The target is a bacterial DUF4160 domain-containing protein.

Target sequence: MSYWNYRVIRRYHEESETETFHIHEVYYSDDHNIEAWTASAIAPMGETLPELQEDIEFMAKAFEGPVLVEKSESGKEILVEFEEVIHEEKRQKRRY

Starting binder sequence: QSILEKSLKLRALLRARMEEIGADRLSISERKAIAEEIIREDPDLQMDEGDLLRIAQRSGPDIEIKIVQ

A model of the two together, with the target as the first chain:
């Protein structure tokens, strides 16, 4: 069954040598392969305060999955896991 | 039909309807009602209520979807 969820996408800014992290909608095939994602980061939204809160709670689940990065491969753009961010976070947490 | 294909088609049809009416005149609830009319005309676009609400919430022209080829 195809589905979508919220995921974290990391962007690296070479000019400033900084990174930012964003929430995106990510779409999956029946085989659980990523087939699409929103080009822009998504802000939480609702028509009522409870709906906004529910959307934020769904977005919080994005932290349960690995951070993703956009990558050009074989002439197409794909999303892949950012393993260096995961390793760096684990080393920093262990230092404290 | 995948949720991606349904979402792309519904977003396109909804945006076309909103452009005809004037998007500034439509609340999110009104956009959802229009999306429901579209689904009545094409039941293959049926999706759960939460997905429908999010499409209505994010129906502006600045939301683009990148597709893996």
């Amino acid at each position: 069954m195809s589905y979508w969820n919220y995921r974290v996408i990391r962007r690296y800014h070479e000019e400033s040598e900084t990174e930012t992290f964003h929430i995106h909608e990510v779409y999956y095939s029946d085989d659980h392969n990523i087939e699409a994602w929103t080009a822009s980061a998504i802000a939480p939204m609702g028509e009522t305060l409870p709906e906004l809160q529910e959307d934020i709670e769904f977005m919080a689940k994005a932290f349960e999955g690995p951070v993703l990065v956009e990558k050009s491969e074989s002439g197409k753009e794909i999303l892949v896991e950012f393993e260096e961010v995961i390793h760096e976070e684990k080393r920093q947490k262990r230092r404290y | 039909q995948s949720i991606l294909e349904k979402s792309l088609k519904l977003r396109a049809l909804l945006r076309a309807r909103m452009e005809e009416i004037g998007a500034d005149r439509l609340s999110i609830s009104e956009r959802k009602a229009i999306a429901e009319e579209i689904i009545r005309e094409d039941p293959d676009l049926q999706m759960d209520e939460g997905d429908l609400l999010r499409i209505a919430q994010r129906s502006g022209p600045d939301i683009e979807i990148k597709i893996v080829q």

All structures and outcomes here are computed predictions of interface quality, untested by experiment.

## Mutant 1

With R58→E and K66→L in the binder, predicted affinity falls. R58 in the binder's loop forms salt bridges with target E25 and D55, whereas glutamate puts like charge beside E25. L66 keeps its backbone pairing with target W37 but loses lysine's bridges to E70 and E77. Both losses of positive charge probably hurt. The starting binder remains the working design, which only an improved mutant replaces.

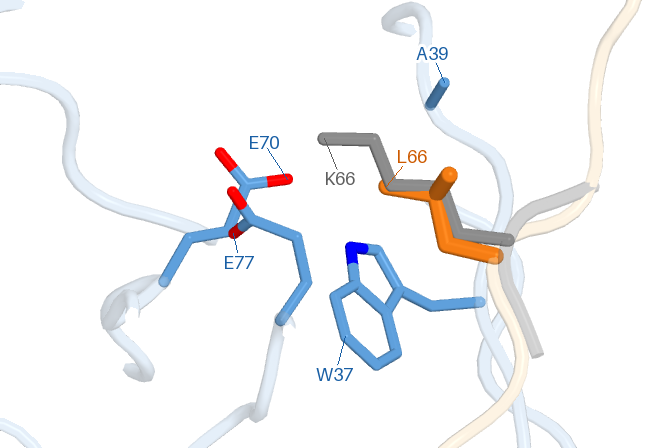
K66→L, with the old side chain gray, the new one orange, and target W37, A39, E70 and E77 blue. Dashes in these pictures mark polar contacts in a single prediction; some don't hold up in repeat predictions, and the text doesn't count them.

## Mutant 2

L4→Y with L53→I is predicted to be strongly deleterious. In the binder's first helix, L4 nestles against target Y27, E35 and A36, while L53 only grazes target E51. The mutant cannot be placed reliably. Tyrosine may be too bulky, though neither mutation is tested alone.

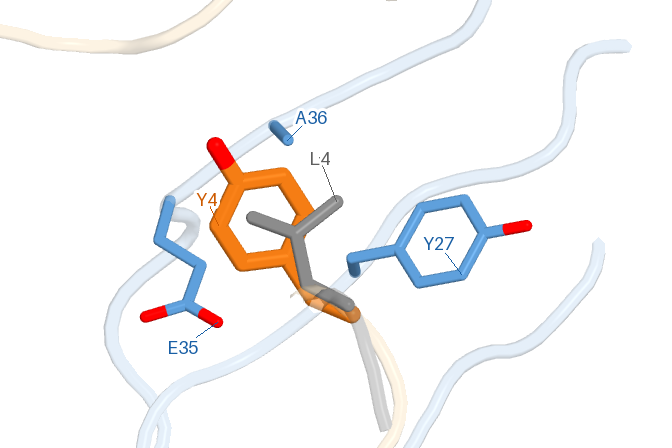
L4→Y beside target Y27, E35 and A36.

## Mutant 3

V68→I is predicted to be neutral. Isoleucine keeps valine's contacts with target E35 and W37 and also reaches I34 and I78. Hydrogen bonds to target M45 and E47 disappear elsewhere, perhaps offsetting this. Valine stays.

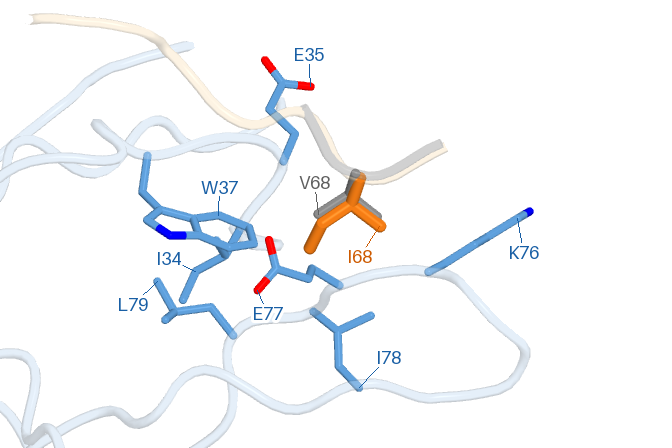
V68→I among target I34, E35, W37 and I78.

## Mutant 4

D51→V and Q57→H, both in the binder's third helix, lower predicted affinity. Valine cannot make aspartate's hydrogen bond to target W4. Histidine still touches target M45 but loses glutamine's bond to its backbone. Either loss could matter.

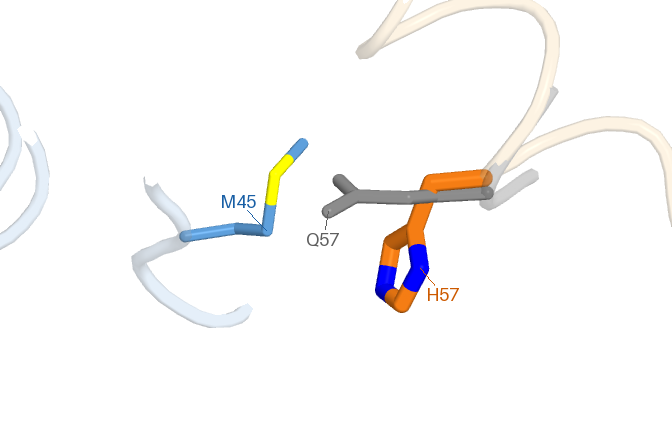
Q57→H near target M45, with the old binder overlaid on the new pose.

## Mutant 5

Combining L4→R with R54→M makes predicted affinity fall sharply, and no dependable complex emerges. Arginine brings charge into leucine's packing site. Methionine cannot reproduce R54's hydrogen bond to target Y6 or salt bridge to D55. Their separate costs are unknown.

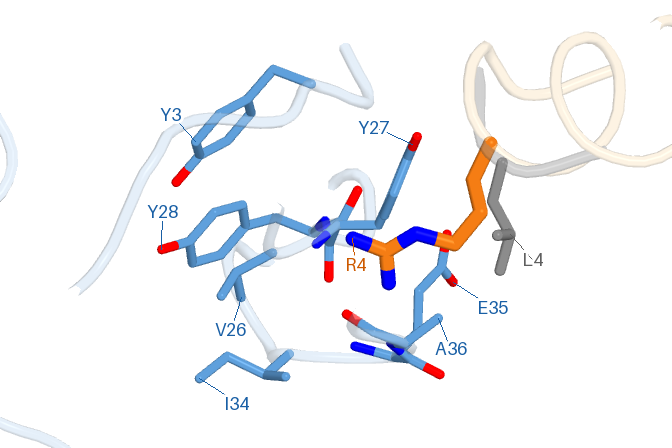
L4→R near target Y27, E35 and A36, overlaid on the earlier pose.

## Mutant 6

The pair R58→D and E64→W is predicted to be deleterious. W64 preserves the backbone bond to target A39 and adds packing there. D58, however, gives up arginine's contacts with target Y6, I42, A43 and D55, and sits near negatively charged E25. As in mutant 1, repulsion is a plausible cause.

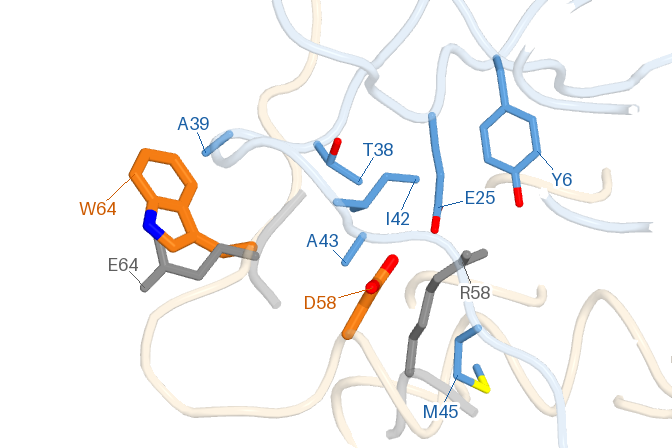
R58→D and E64→W with target Y6, E25, A39, I42 and A43.

## Mutant 7

Under L4→Q and R58→E, predicted affinity drops steeply. The binder's placement is uncertain, so new contacts cannot be read. A polar amide replacing a hydrophobic side chain may compound the charge reversal facing target E25 and D55.

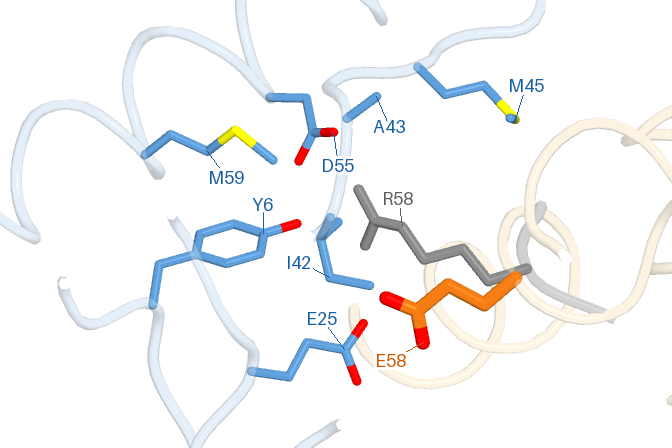
R58→E near target Y6, E25 and D55, overlaid on the earlier pose.

## Mutant 8

I3→K alone is predicted to be deleterious. Binder I3 lies against target S2 and Y3, with a backbone hydrogen bond to S2. With lysine, the model finds no convincing arrangement, suggesting that this end of the helix needs hydrophobic packing.

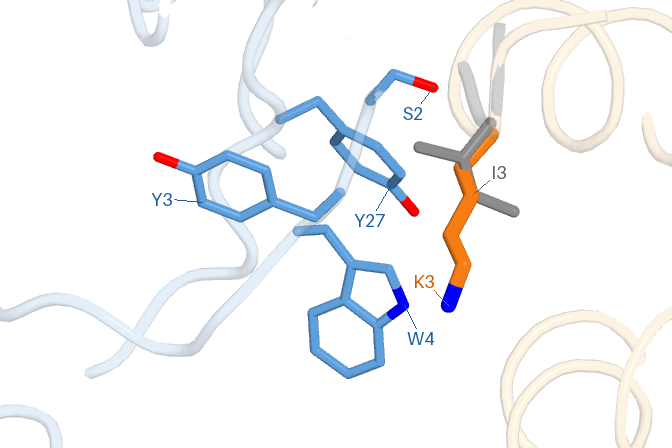
I3→K beside target S2, Y3, W4 and Y27.

## Mutant 9

R11→N together with R54→E brings a large fall in predicted affinity and leaves the binding mode unresolved. Binder R11 bridges to target E25 and hydrogen-bonds to Y27; asparagine is shorter and uncharged. E54 would put negative charge near target D55. Removing two arginines probably spoils the match with this acidic surface.

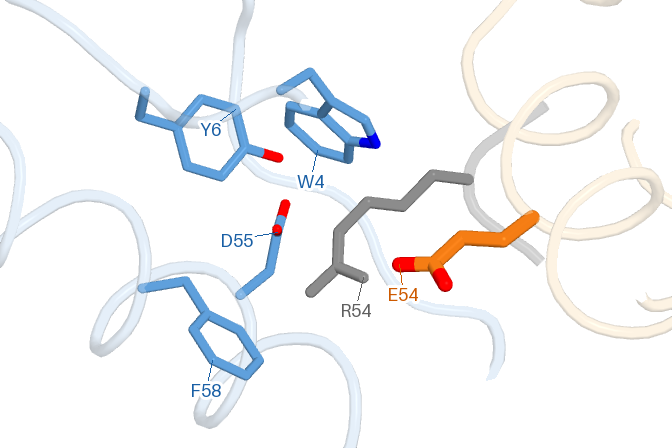
R54→E with target W4, Y6, D55 and F58.

## Mutant 10

With D51→E, predicted affinity falls. The charge is unchanged, but the longer side chain only brushes target W4 and loses the hydrogen bond. Valine loses it too, suggesting that aspartate supplies both the acceptor and the appropriate reach.

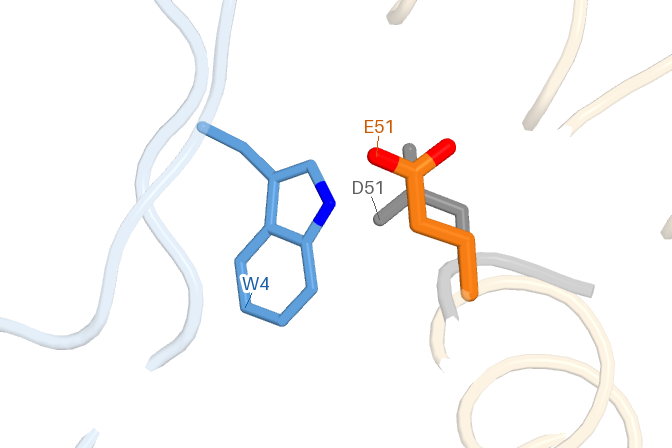
D51→E next to target W4.

## Mutant 11

L4→M plus I67→K is predicted to be deleterious, with no trustworthy pose. Methionine is hydrophobic but lacks leucine's branching, which may matter against target Y27. Binder I67 makes little contact with target E35 and A36, yet lysine might disturb its strand.

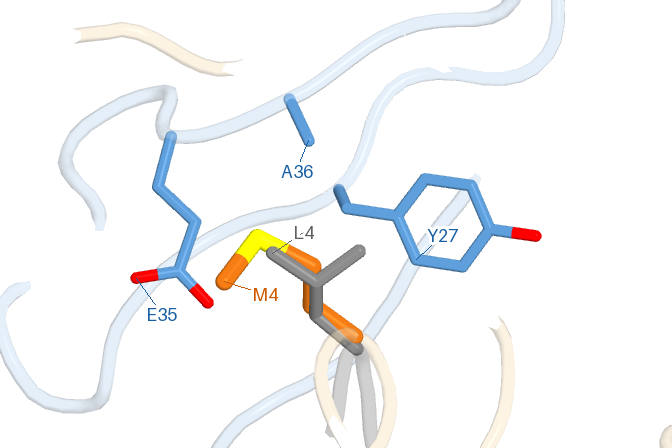
L4→M beside target Y27, E35 and A36.

## Mutant 12

With S7→T and I67→V, predicted affinity rises. S7, in the binder's first helix, scarcely reaches target Y27, whereas threonine, with its extra methyl group, rests against it. V67 remains peripheral. The added packing is the likelier explanation, though it is not isolated and binder R11 loses its hydrogen bond to Y27. This becomes the working design.

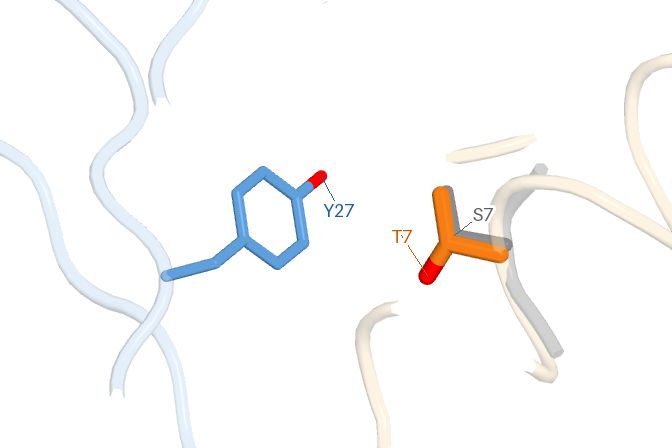
S7→T beside target Y27.

## Mutant 13

R54→P with Q57→K leaves predicted affinity about level. Proline still touches target W4 but loses arginine's bonds to Y6 and D55. Lysine keeps glutamine's contacts with target M45 and forms its own salt bridge to D55. Gain and loss may cancel, and neither mutation is kept.

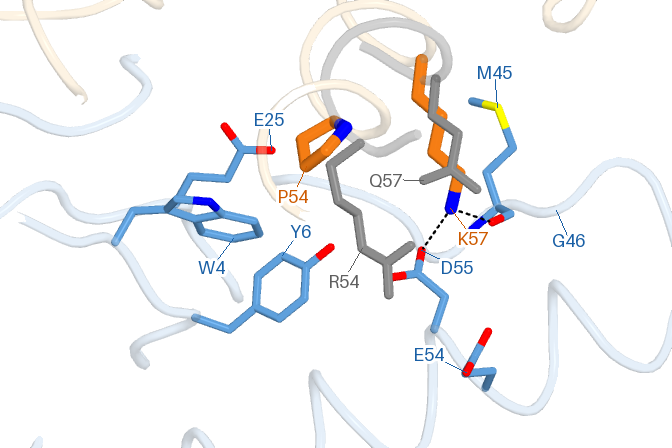
R54→P and Q57→K with target W4, Y6, M45 and D55.

## Mutant 14

I63→F is predicted to be neutral. In this binder loop, isoleucine contacts target I42, and the larger ring also reaches T38. Binder S29 meanwhile loses a backbone bond to target E47. The working design is unchanged.

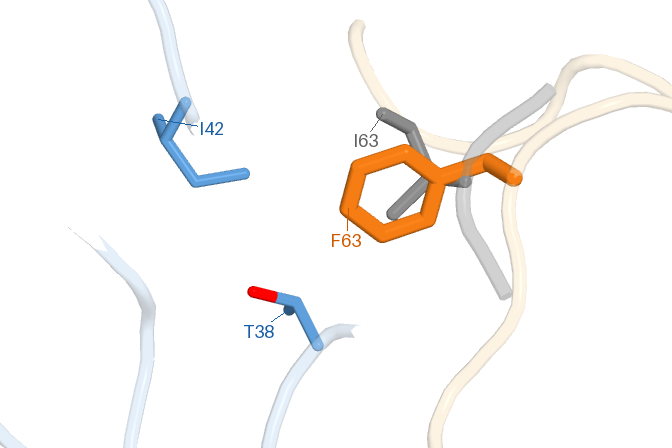
I63→F near target T38 and I42.

## Mutant 15

On its own, Q57→K is predicted to be beneficial. Lysine retains the packing and backbone hydrogen bond at target M45 and adds a salt bridge to D55. Binder R54 shifts from target Y6 and D55 to E25 and Y27, so both acids have partners. Proline cannot do this, which may explain mutant 13. K57 joins the working design.

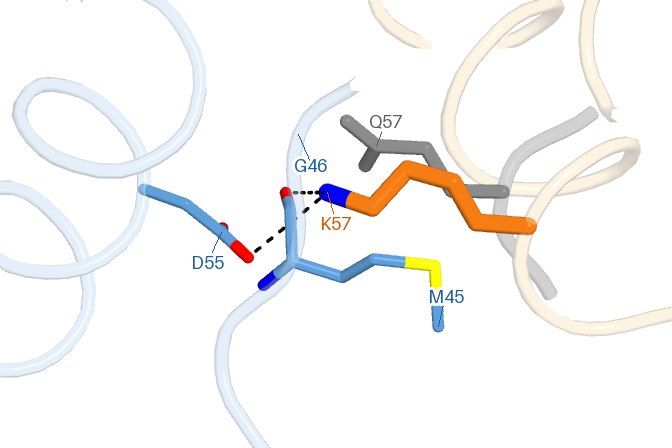
Q57→K with target M45, G46 and D55.

## Mutant 16

R54→T barely moves predicted affinity. Threonine keeps contact with target W4 but loses the salt bridge to E25 and hydrogen bond to Y27, while binder I28 gains a backbone bond to target E47. Arginine is retained but appears replaceable here, perhaps because K57 and R58 already supply positive charge.

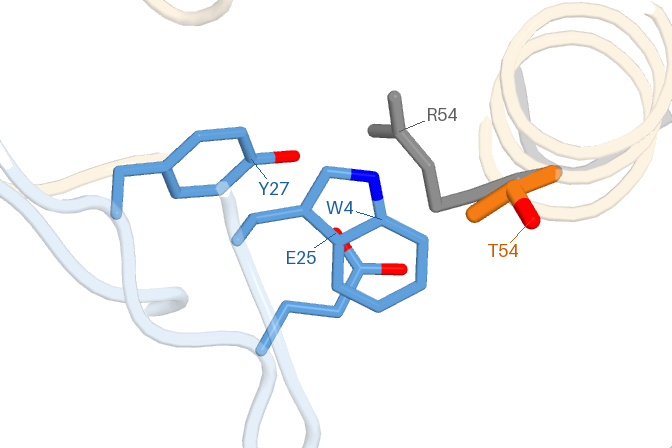
R54→T with target W4, E25 and Y27.

## Mutant 17

D62→G with I63→F raises predicted affinity, and both enter the working design. The contacts do not explain this: binder position 62 still skims target S40, and 63 still meets I42. Since I63→F is neutral in an earlier background, glycine may help by relaxing the loop or removing negative charge, alone or jointly with phenylalanine.

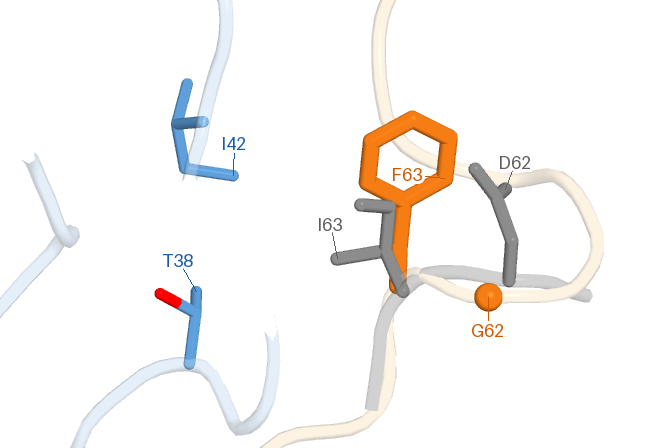
D62→G and I63→F near target T38 and I42.

## Mutant 18

With S2→A and I65→V in the binder, predicted affinity falls. Position 2 has little contact either way. I65, in the binder's strand, presses against target Y27, whereas the shorter valine only grazes target A36 through A39. That lost packing probably outweighs a regained bridge from binder R11 to target E25, and the mutant is dropped.

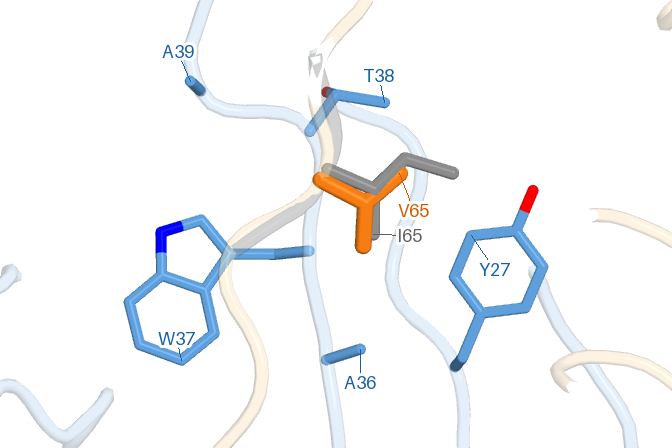
I65→V with target Y27 and A36 through A39.

## What the target wants

The best design is mutant 17, carrying S7→T, Q57→K, D62→G, I63→F and I67→V. Its interface is confidently modelled, and its predicted affinity is far above the starting binder's.

Final sequence: QSILEKTLKLRALLRARMEEIGADRLSISERKAIAEEIIREDPDLQMDEGDLLRIAKRSGPGFEIKVVQ

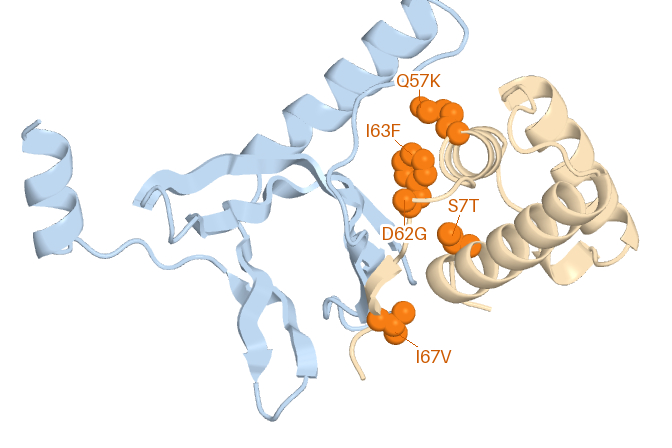
The final complex, with the target pale blue, the binder pale orange and mutated side chains as orange spheres.

The predictions favor close packing around target Y27 from binder L4, T7 and I65, with hydrophobic I3 against target Y3. Every mutant replacing L4 loses a reliable pose, although each carries a second mutation.

They also favor positive charge facing the target's acids: binder K57 and R58 at D55, R58 at E25, and probably K66 at E70 and E77. Position 54 is more tolerant. Binder D51 suits target W4, backbone bonds from binder 64, 66 and 68 pair with the target's edge at A39, W37 and E35, and the binder's loop does well with G62 and F63 together.

The changes to avoid, by these predictions, are acids at binder 58, lysine at 3, a longer acid at 51, and probably replacing L4 or shortening I65. Extra bulk alone at 63 or 68 brings no predicted gain.